Researcher: The chemical problem here is a mixed surface. Helices offer leucine and tyrosine side chains right beside acidic ones, and the neighbouring loops carry arginines. A binder has to bury grease and match charge at the same time. The target is acetylglutamate kinase from Flavobacteriales, possibly only one domain of it, and the binder is a nanobody. Both are numbered sequentially along the chains shown.

Target sequence: MKSELTIIKIGGKIISDSELLEKYLKKINQTNGNVIIVHGGGNIANDYFKKNNIPVKMINGRRITDKIAIEKLVMLYSGKINKNIISKLNKSEKKYIGLSGVDSKVILSKKREIKEVDYGFVGDITSINGIFLKLLIDNNIYPVICPITADKNGLLLNTNADTIATKVAIEMSKYYNLRLLYCFDKSGVLENNKVIKRINYHDYLNLLKNKTIKDGMIPKIENAFDSIKNGVKKVYIGDINIFENPNNSTEICLS

Starting nanobody: QVQLVESGGGLVQAGGSLRLSCAASRRIDDFSIMAWFRQAPGKEREFVAKIRRIADYPTYGDSVKGRFTISRDKGKNTVYLQMDSLKPEDTAVYYCAAALEAHDSDAPGFFDYWGQGTQVTVSS

The two are predicted to dock like this:
């Protein structure tokens, strides 16, 4: 019988709000069981670039991660944000380790190759070293993963944090009974200001057609479907209340 | 190294039909969305149709609704565009495109990979 593992993806808006982040990390520390934390940071990056007068380049509505940007993102994501999370988590007896994908090659990526536009140092995940992560967890050392990865030659790449959480969950489902929690600033997927408790494929297509689901929620929900199709037991989307009662959040399911 | 290769273009009379194919060098299930765009001389690229990996769900541009059908075949690693009731204004270079991440935009900038295009000419 497989042990349980919860993968918690903490969105950038939570990380930006120090008081809310502390409440989240306290809840995580109070929860028994194996955990992996994956965090974003994109909204903090934008604020940092504005404050430091670093131009944000956009082409066709998409952000470019040029050489200057990736250098700053590595410092911000794997240093400042990641270690701040570890610092707050260390208020408990649990042991945490801060990781990027480059550490022990735990997440390998390939630079996104686009003929017409170079969007810079953006990575698409090619592999996850699940055995290494299992080694840590089986020794009660819980990873906190930032959204930096690398290619096979060590090229540092910015990689979508929701995709990291999804791919890690799929890989770790080989070894554990996986629950994946996407945590953000809303109580779940909302329709008319009310949480939708369950979303299957039919529900999703209707919500997409009527524009209830749009923008960043689209890739999040499609990633959630991918994870369940590939062995993850449960996927929930919600706010901090997900830790007390996940049934008050949105569950993603196949049927 | 993702390659998308279109085929099936050509000359066809108005009212006729044509089927375009887009062969991918990697599994089409790696892409959240595959799409067709077209570009007539002197005009911007125009969205034609897209198909989401989720439930093979299609979406069409207003100018082609009811006439064109997008589909995909995972076994052949290919996306198709069936074009029926062709009009002279459908004359364009047709491009296959793919996006790794899901989105709800029809703008070309949201698509990561592109083919070289195939010419479709509809005579009156």
């Amino acid at each position: 019988m497989k042990s349980e593992l919860t993968i918690i993806k903490i969105g950038g808006k939570i990380i930006s709000d120090s008081e809310l982040l502390e409440k989240y990390l306290k809840k995580i520390n109070q929860t028994n069981g194996n955990v992996i934390i994956v965090h974003g940071g994109g909204n903090i990056a934008n604020d940092y670039f504005k404050k430091n007068n670093i131009p944000v380049k956009m082409i066709n509505g998409r952000r470019i991660t040029d050489k200057i940007a990736i250098e700053k993102l590595v410092m911000l994501y794997s240093g400042k944000i990641n270690k701040n999370i570890i610092s707050k988590l260390n208020k408990s007896e649990k042991k945490y380790i801060g990781l990027s994908g480059v550490d022990s090659k735990v997440i390998l990526s390939k630079k996104r190759e686009i003929k017409e536009v170079d969007y810079g140092f953006v990575g698409d995940i090619t592999s996850i070293n699940g055995i290494f992560l299992k080694l840590l967890i089986d020794n009660n050392i819980y990873p906190v993963i930032c959204p930096i990865t690398a290619d096979k030659n060590g090229l540092l790449l910015n990689t979508n944090a929701d995709t990291i959480a999804t791919k890690v969950a799929i890989e770790m489902s080989k070894y554990y009974n996986l629950r994946l929690l996407y945590c953000f600033d809303k109580s779940g997927v909302l329709e008319n200001n009310k949480v939708i408790k369950r979303i299957n494929y039919h529900d999703y297509l209707n919500l997409l057609k009527n524009k209830t689901i749009k923008d960043g929620m689209i890739p999040k929900i499609e990633n959630a479907f991918d994870s369940i199709k590939n062995g993850v037991k449960k996927v929930y989307i919600g706010d901090i209340n997900i830790f007390e009662n996940p049934n008050n959040s949105t569950e993603i399911c196949l049927s | 190294q993702v390659q998308l290769v279109e085929s099936g273009g050509g000359l066809v009379q108005a009212g006729g039909s044509l089927r375009l194919s887009c062969a991918a060098s990697r599994r089409i299930d790696d892409f959240s969305i595959m799409a067709w765009f077209r570009q007539a001389p002197g005009k911007e690229r125009e969205f034609v149709a897209k198909i989401r990996r989720i439930a093979d769900y299609p979406t069409y541009g207003d100018s082609v609704k009811g006439r064109f059908t997008i589909s995909r075949d995972k076994g052949k690693n290919t996306v198709y565009l069936q074009m029926d009731s062709l009009k002279p204004e459908d004359t364009a270079v047709y491009y296959c495109a793919a996006a790794l991440e899901a989105h709800d935009s029809d703008a070309p900038g949201f698509f990561d990979y592109w083919g070289q295009g195939t010419q479709v000419t509809v005579s009156s």

Modeller: Every structure and binding outcome discussed here is computed, not measured. In the starting model, binder Arg52 and Arg53 in CDR2 form salt bridges with target Glu222 and Asp226. Ile54 and Tyr57 pack on the tyrosine and leucine helix, while CDR3 reaches the arginine-bearing loops. This is the first current lead.

Researcher: Take Tyr57 to Arg, in CDR2. Does the mutation raise, lower or preserve binding?

Modeller: It is predicted to lower it, so the starting design stays the lead. Tyr57 packs on target Leu205; Arg57 packs on Leu208 instead. A charged side chain probably suits this leucine patch less well than an aromatic ring, and a new hydrogen bond from binder Glu101 to Thr163 doesn't make up the difference.

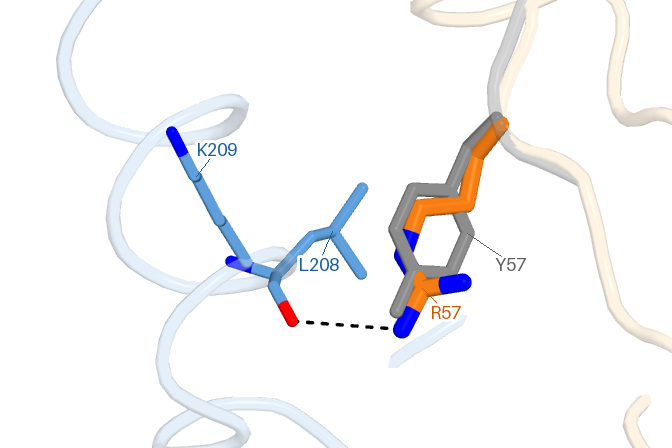
Tyr57 to Arg in the binder, old side chain gray and new one orange, with target Leu208 and Lys209 in blue. Each close-up shows one of several predicted models, with close polar atoms joined by dashes; some don't hold up in repeat predictions, and the text doesn't count them.

Researcher: Gly109 to Glu, in CDR3. Is that mutation likely to hurt the interaction?

Modeller: No, binding probably stays about the same, and the lead is unchanged. Gly109 makes a backbone hydrogen bond to target Tyr119. Glu109 loses it but packs on Asn60, so one contact may roughly pay for the other.

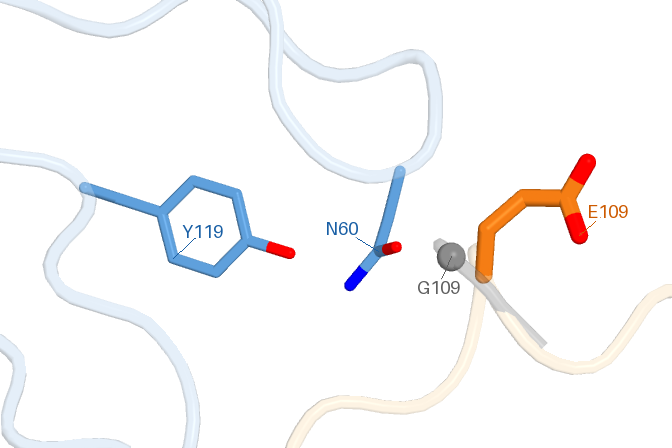
Gly109 to Glu in the binder, with target Asn60 and Tyr119.

Researcher: Asp104 to Val, also in CDR3. Increased, decreased or unchanged?

Modeller: Decreased, by prediction, and the design is not carried forward. Asp104 sits near target Asp215, a like-charge pairing, and packs on Ile218. Val104 removes that repulsion and packs on both residues, so the contacts look no poorer. They don't explain the result.

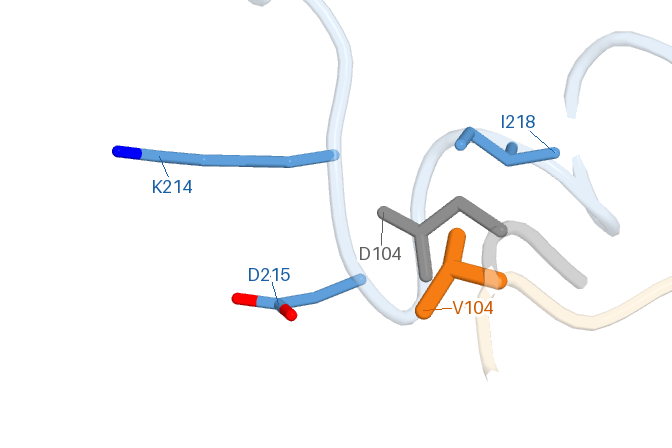
Asp104 to Val in the binder, with target Lys214, Asp215 and Ile218.

Researcher: Leu100 to Arg, in CDR3: does it raise, lower or preserve binding?

Modeller: The prediction is that it roughly preserves it, so the lead stays. Leu100 packs on target Arg112, whereas Arg100 has no lasting contact, perhaps because two positive charges avoid each other. Elsewhere, binder Ile54 gains packing on Phe225 and Phe110 on Asn60, which may offset the loss.

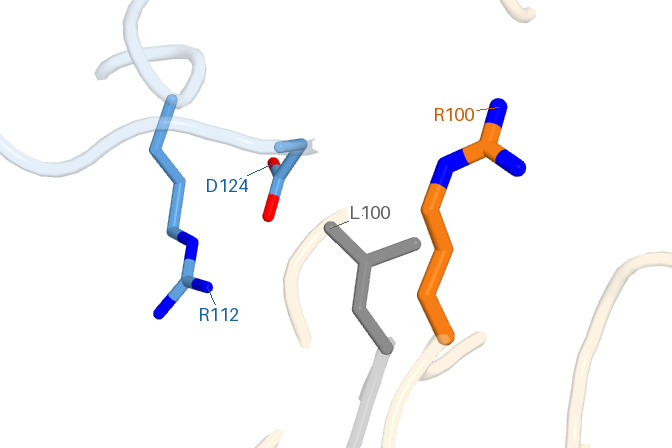
Leu100 to Arg in the binder, with target Arg112 and Asp124.

Researcher: Would changing His103 to Phe, in CDR3, hurt the interaction?

Modeller: Probably not; modelled binding is about the same, and the lead stands. Both His103 and Phe103 only graze target Ile218. An aromatic ring with so little to bury against likely has little to add.

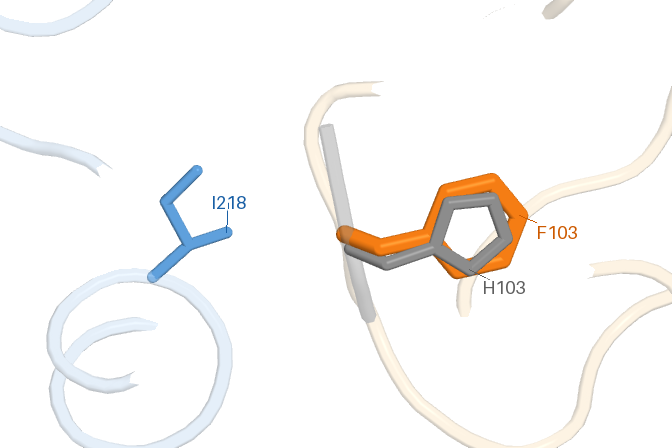
His103 to Phe in the binder, with target Ile218.

Researcher: Back to CDR2, with Arg53 to Asn. How do you classify the effect?

Modeller: Increased, according to the model, and this design becomes the current lead. That comes despite a cost: Arg53 has a salt bridge with target Asp226, and Asn53 has no lasting contact. The pose shifts, though. Ile54 now packs on Phe225, Ala55 on Leu205 and Tyr57 on Leu208, while Asp112 loses its salt bridge with Arg62. The extra greasy packing may account for the gain.

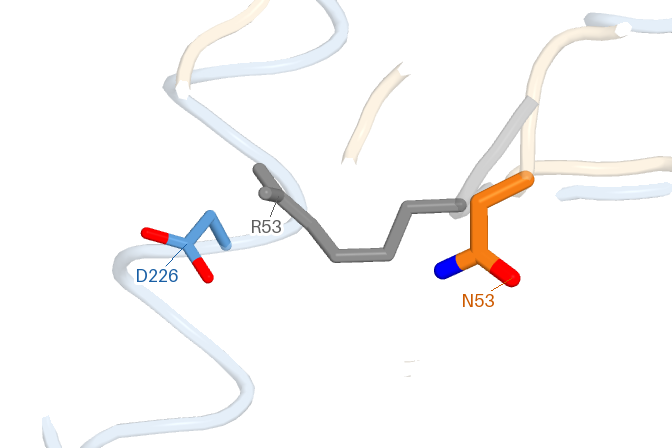
Arg53 to Asn in the binder, with target Asp226.

Researcher: On that lead, does Tyr57 to Phe raise, lower or preserve binding?

Modeller: It is expected to lower it, and by a large margin, so the lead stays. Tyr57 now packs on target Leu205, Leu208 and Lys209, and its side chain hydrogen-bonds to the backbone of Leu208. Phe57 keeps the packing on Leu205 and Lys209 but has no hydroxyl to make that bond. This is a likely part of the loss, though the pose also moves and some CDR3 packing disappears.

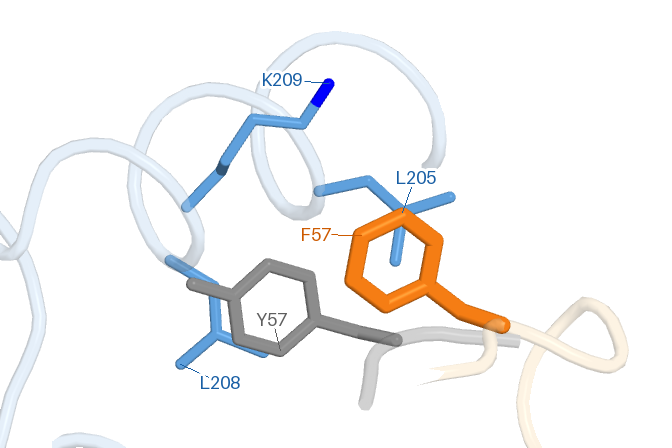
Tyr57 to Phe in the binder, with target Leu205, Leu208 and Lys209.

Researcher: Next door, is Ala55 to Met likely to hurt the interaction?

Modeller: Yes, the model expects weaker binding, and the design is set aside. Ala55 packs on target Leu205. Met55 reaches more, touching Tyr201, His202 and Leu205, but the pose shifts: Tyr57 loses Leu208, Glu101 its hydrogen bond to Thr163 and Ala102 its packing on Pro219. The longer side chain is perhaps too bulky here.

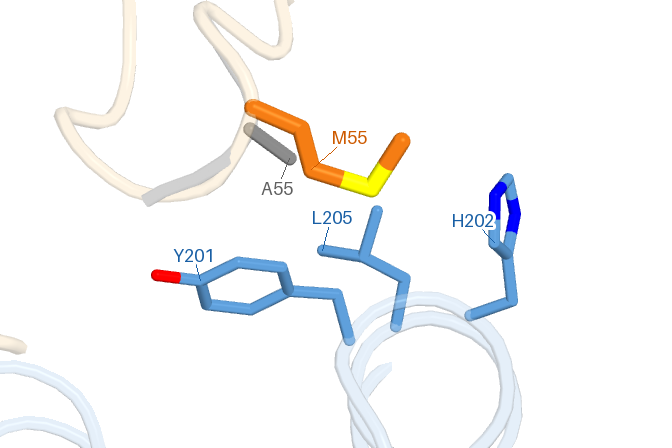
Ala55 to Met in the binder, with target Tyr201, His202 and Leu205.

Researcher: Gly109 to Ser, in CDR3. Increased, decreased or unchanged?

Modeller: Decreased, in the prediction, so the lead is kept. In this lead, the backbone of Gly109 hydrogen-bonds to target Asn60, Arg62 and Arg112. Ser109 keeps only the bond to Asn60. The pose shifts as well, and CDR2 loses packing on Leu205 and Leu208. Even a small side chain may disturb this close backbone contact.

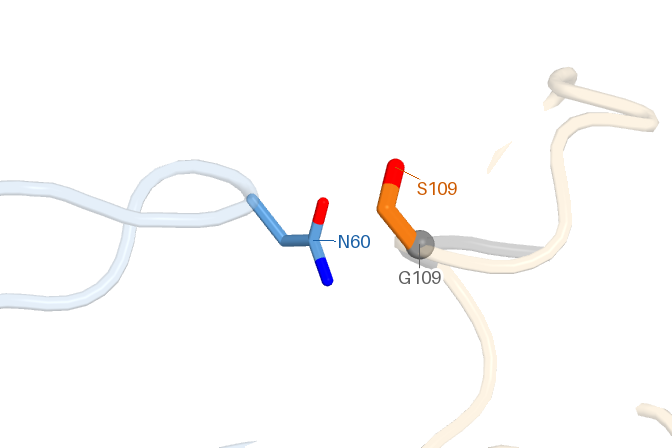
Gly109 to Ser in the binder, with target Asn60.

Researcher: Ala55 again, this time to Val. Does binding go up, go down or hold?

Modeller: It is predicted to go up, and this design is the new current lead. Ala55 touches only target Leu205; Val55 packs on Tyr201, Tyr204 and Leu205. A modest increase in greasy surface probably fills the space.

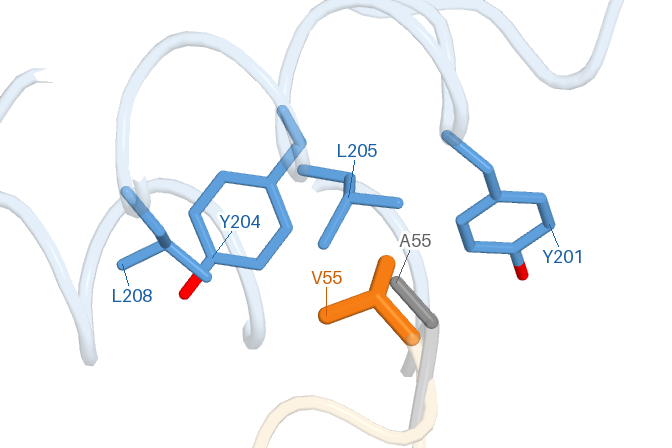
Ala55 to Val in the binder, with target Tyr201, Tyr204, Leu205 and Leu208.

Researcher: What about Arg52 to Glu, in CDR2? Is it likely to hurt?

Modeller: Yes, badly, by prediction; the lead stays. Arg52 packs on target Ile218 and forms a salt bridge with Glu222. With Glu52 the model can't settle on a reliable pose, so its contacts can't be read. The likely reason is charge: an attraction to Glu222 becomes a repulsion.

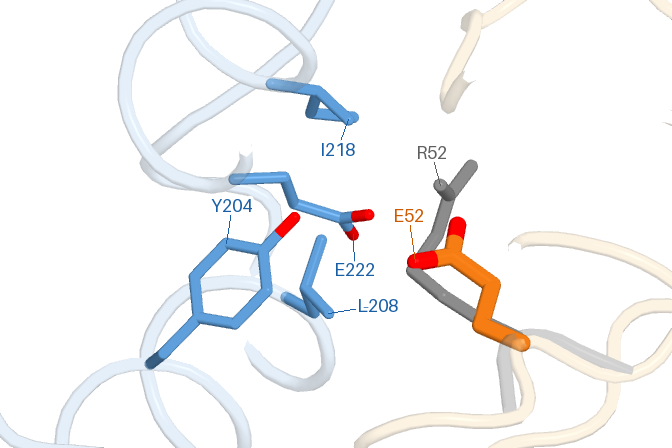
Arg52 to Glu in the binder, with target Tyr204, Leu208, Ile218 and Glu222.

Researcher: Now two mutations together: Ser32 to Met in CDR1 and Asn53 to Arg in CDR2. How do you classify the pair?

Modeller: Increased, as modelled, and the pair goes into the new current lead. Ser32 hardly meets target Glu222, while Met32 packs on it. Asn53 has no lasting contact, while Arg53 restores the salt bridge with Asp226. Asp104 loses its contacts with Asp215. Better packing and matched charge could both contribute, but nothing here separates them.

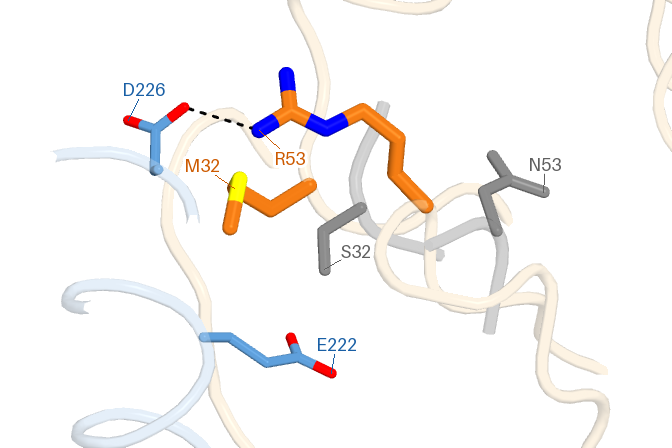
Ser32 to Met and Asn53 to Arg in the binder, with target Glu222 and Asp226.

Researcher: Another pair: Met32 to Asp and Gly109 to Glu. Do they raise, lower or preserve binding?

Modeller: They are predicted to lower it greatly, so the lead is unchanged. Met32 packs on target Glu222; Asp32 has no lasting contact, plausibly because like charges repel. Glu109 packs on Asn60 and keeps a backbone hydrogen bond there, but the one to Arg62 goes. The pose shifts, and Ile54 leaves Tyr201 and Tyr204. The blame can't be divided between the two.

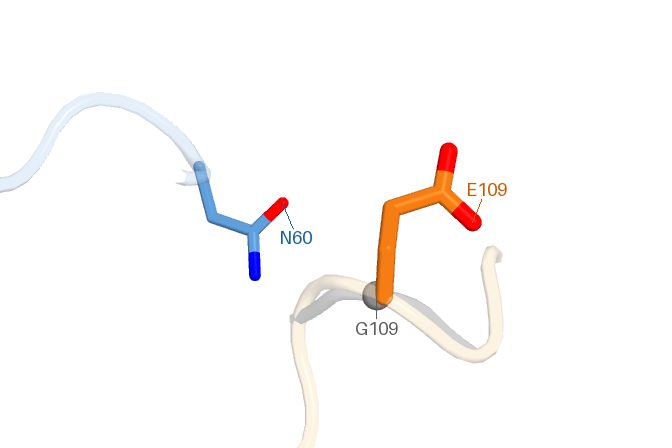
Gly109 to Glu in the binder, from the design that also carries Met32 to Asp, with target Asn60.

Researcher: And Phe110 to Tyr, in CDR3: would it hurt the interaction?

Modeller: Probably not; predicted binding stays about the same, and the lead is kept. Phe110 and Tyr110 both pack on target Arg62, so the added hydroxyl seems to bring little.

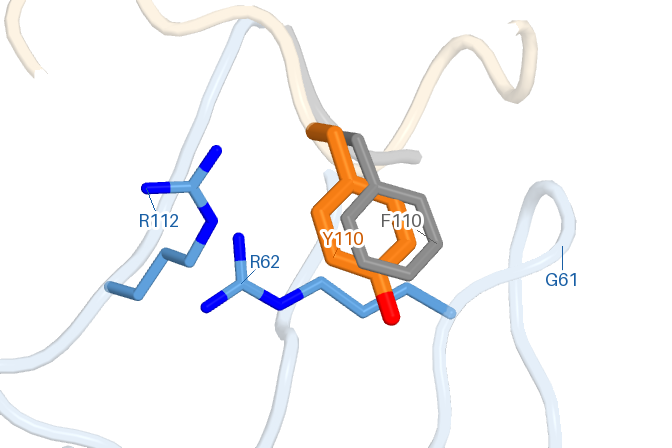
Phe110 to Tyr in the binder, with target Gly61, Arg62 and Arg112.

Researcher: Which design stands at the end?

Modeller: The one with Met32, Arg53 and Val55. It is predicted to bind far better than the start, with a confident modelled interface. Since Arg53 has returned, it differs from the start only at positions 32 and 55.

Final nanobody: QVQLVESGGGLVQAGGSLRLSCAASRRIDDFMIMAWFRQAPGKEREFVAKIRRIVDYPTYGDSVKGRFTISRDKGKNTVYLQMDSLKPEDTAVYYCAAALEAHDSDAPGFFDYWGQGTQVTVSS

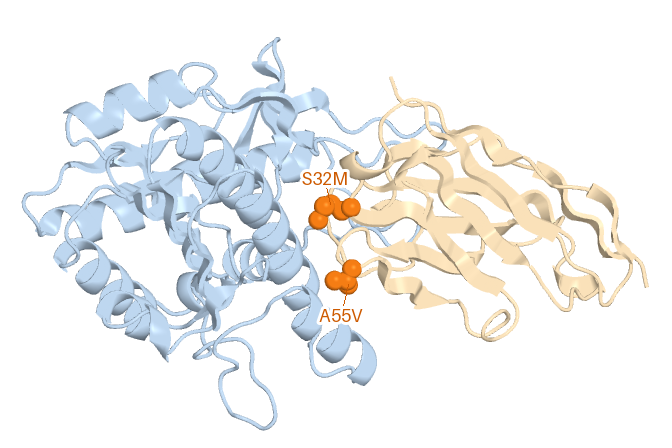
The whole final complex, target pale blue and binder pale orange, with the changed side chains, Met32 and Val55, as orange spheres.

Researcher: So what does this target want from a binder?

Modeller: The predictions favor a CDR2 that does most of the work. Position 52 wants a positive charge facing Glu222; a negative one should be avoided. Position 55 wants a compact greasy side chain: valine does better than alanine, and methionine worse. Position 57 wants tyrosine, which combines packing on the leucines with a hydrogen bond; both arginine and phenylalanine do worse. Ile54, never varied, packs on the tyrosines throughout the final patch.

Position 53 depends on context. Losing arginine helps in the starting design, yet regaining it helps alongside Met32, so its own value remains open. Met32 looks useful against Glu222, and an acid there looks risky, but both were tested only in pairs.

In CDR3, glycine at 109 is the safest choice: serine does worse, and glutamate is neutral alone and part of a poor pair later. Keep Asp104 too, though the contacts don't say why valine does worse. Positions 100, 103 and 110 tolerate the changes tried, so they offer less to gain.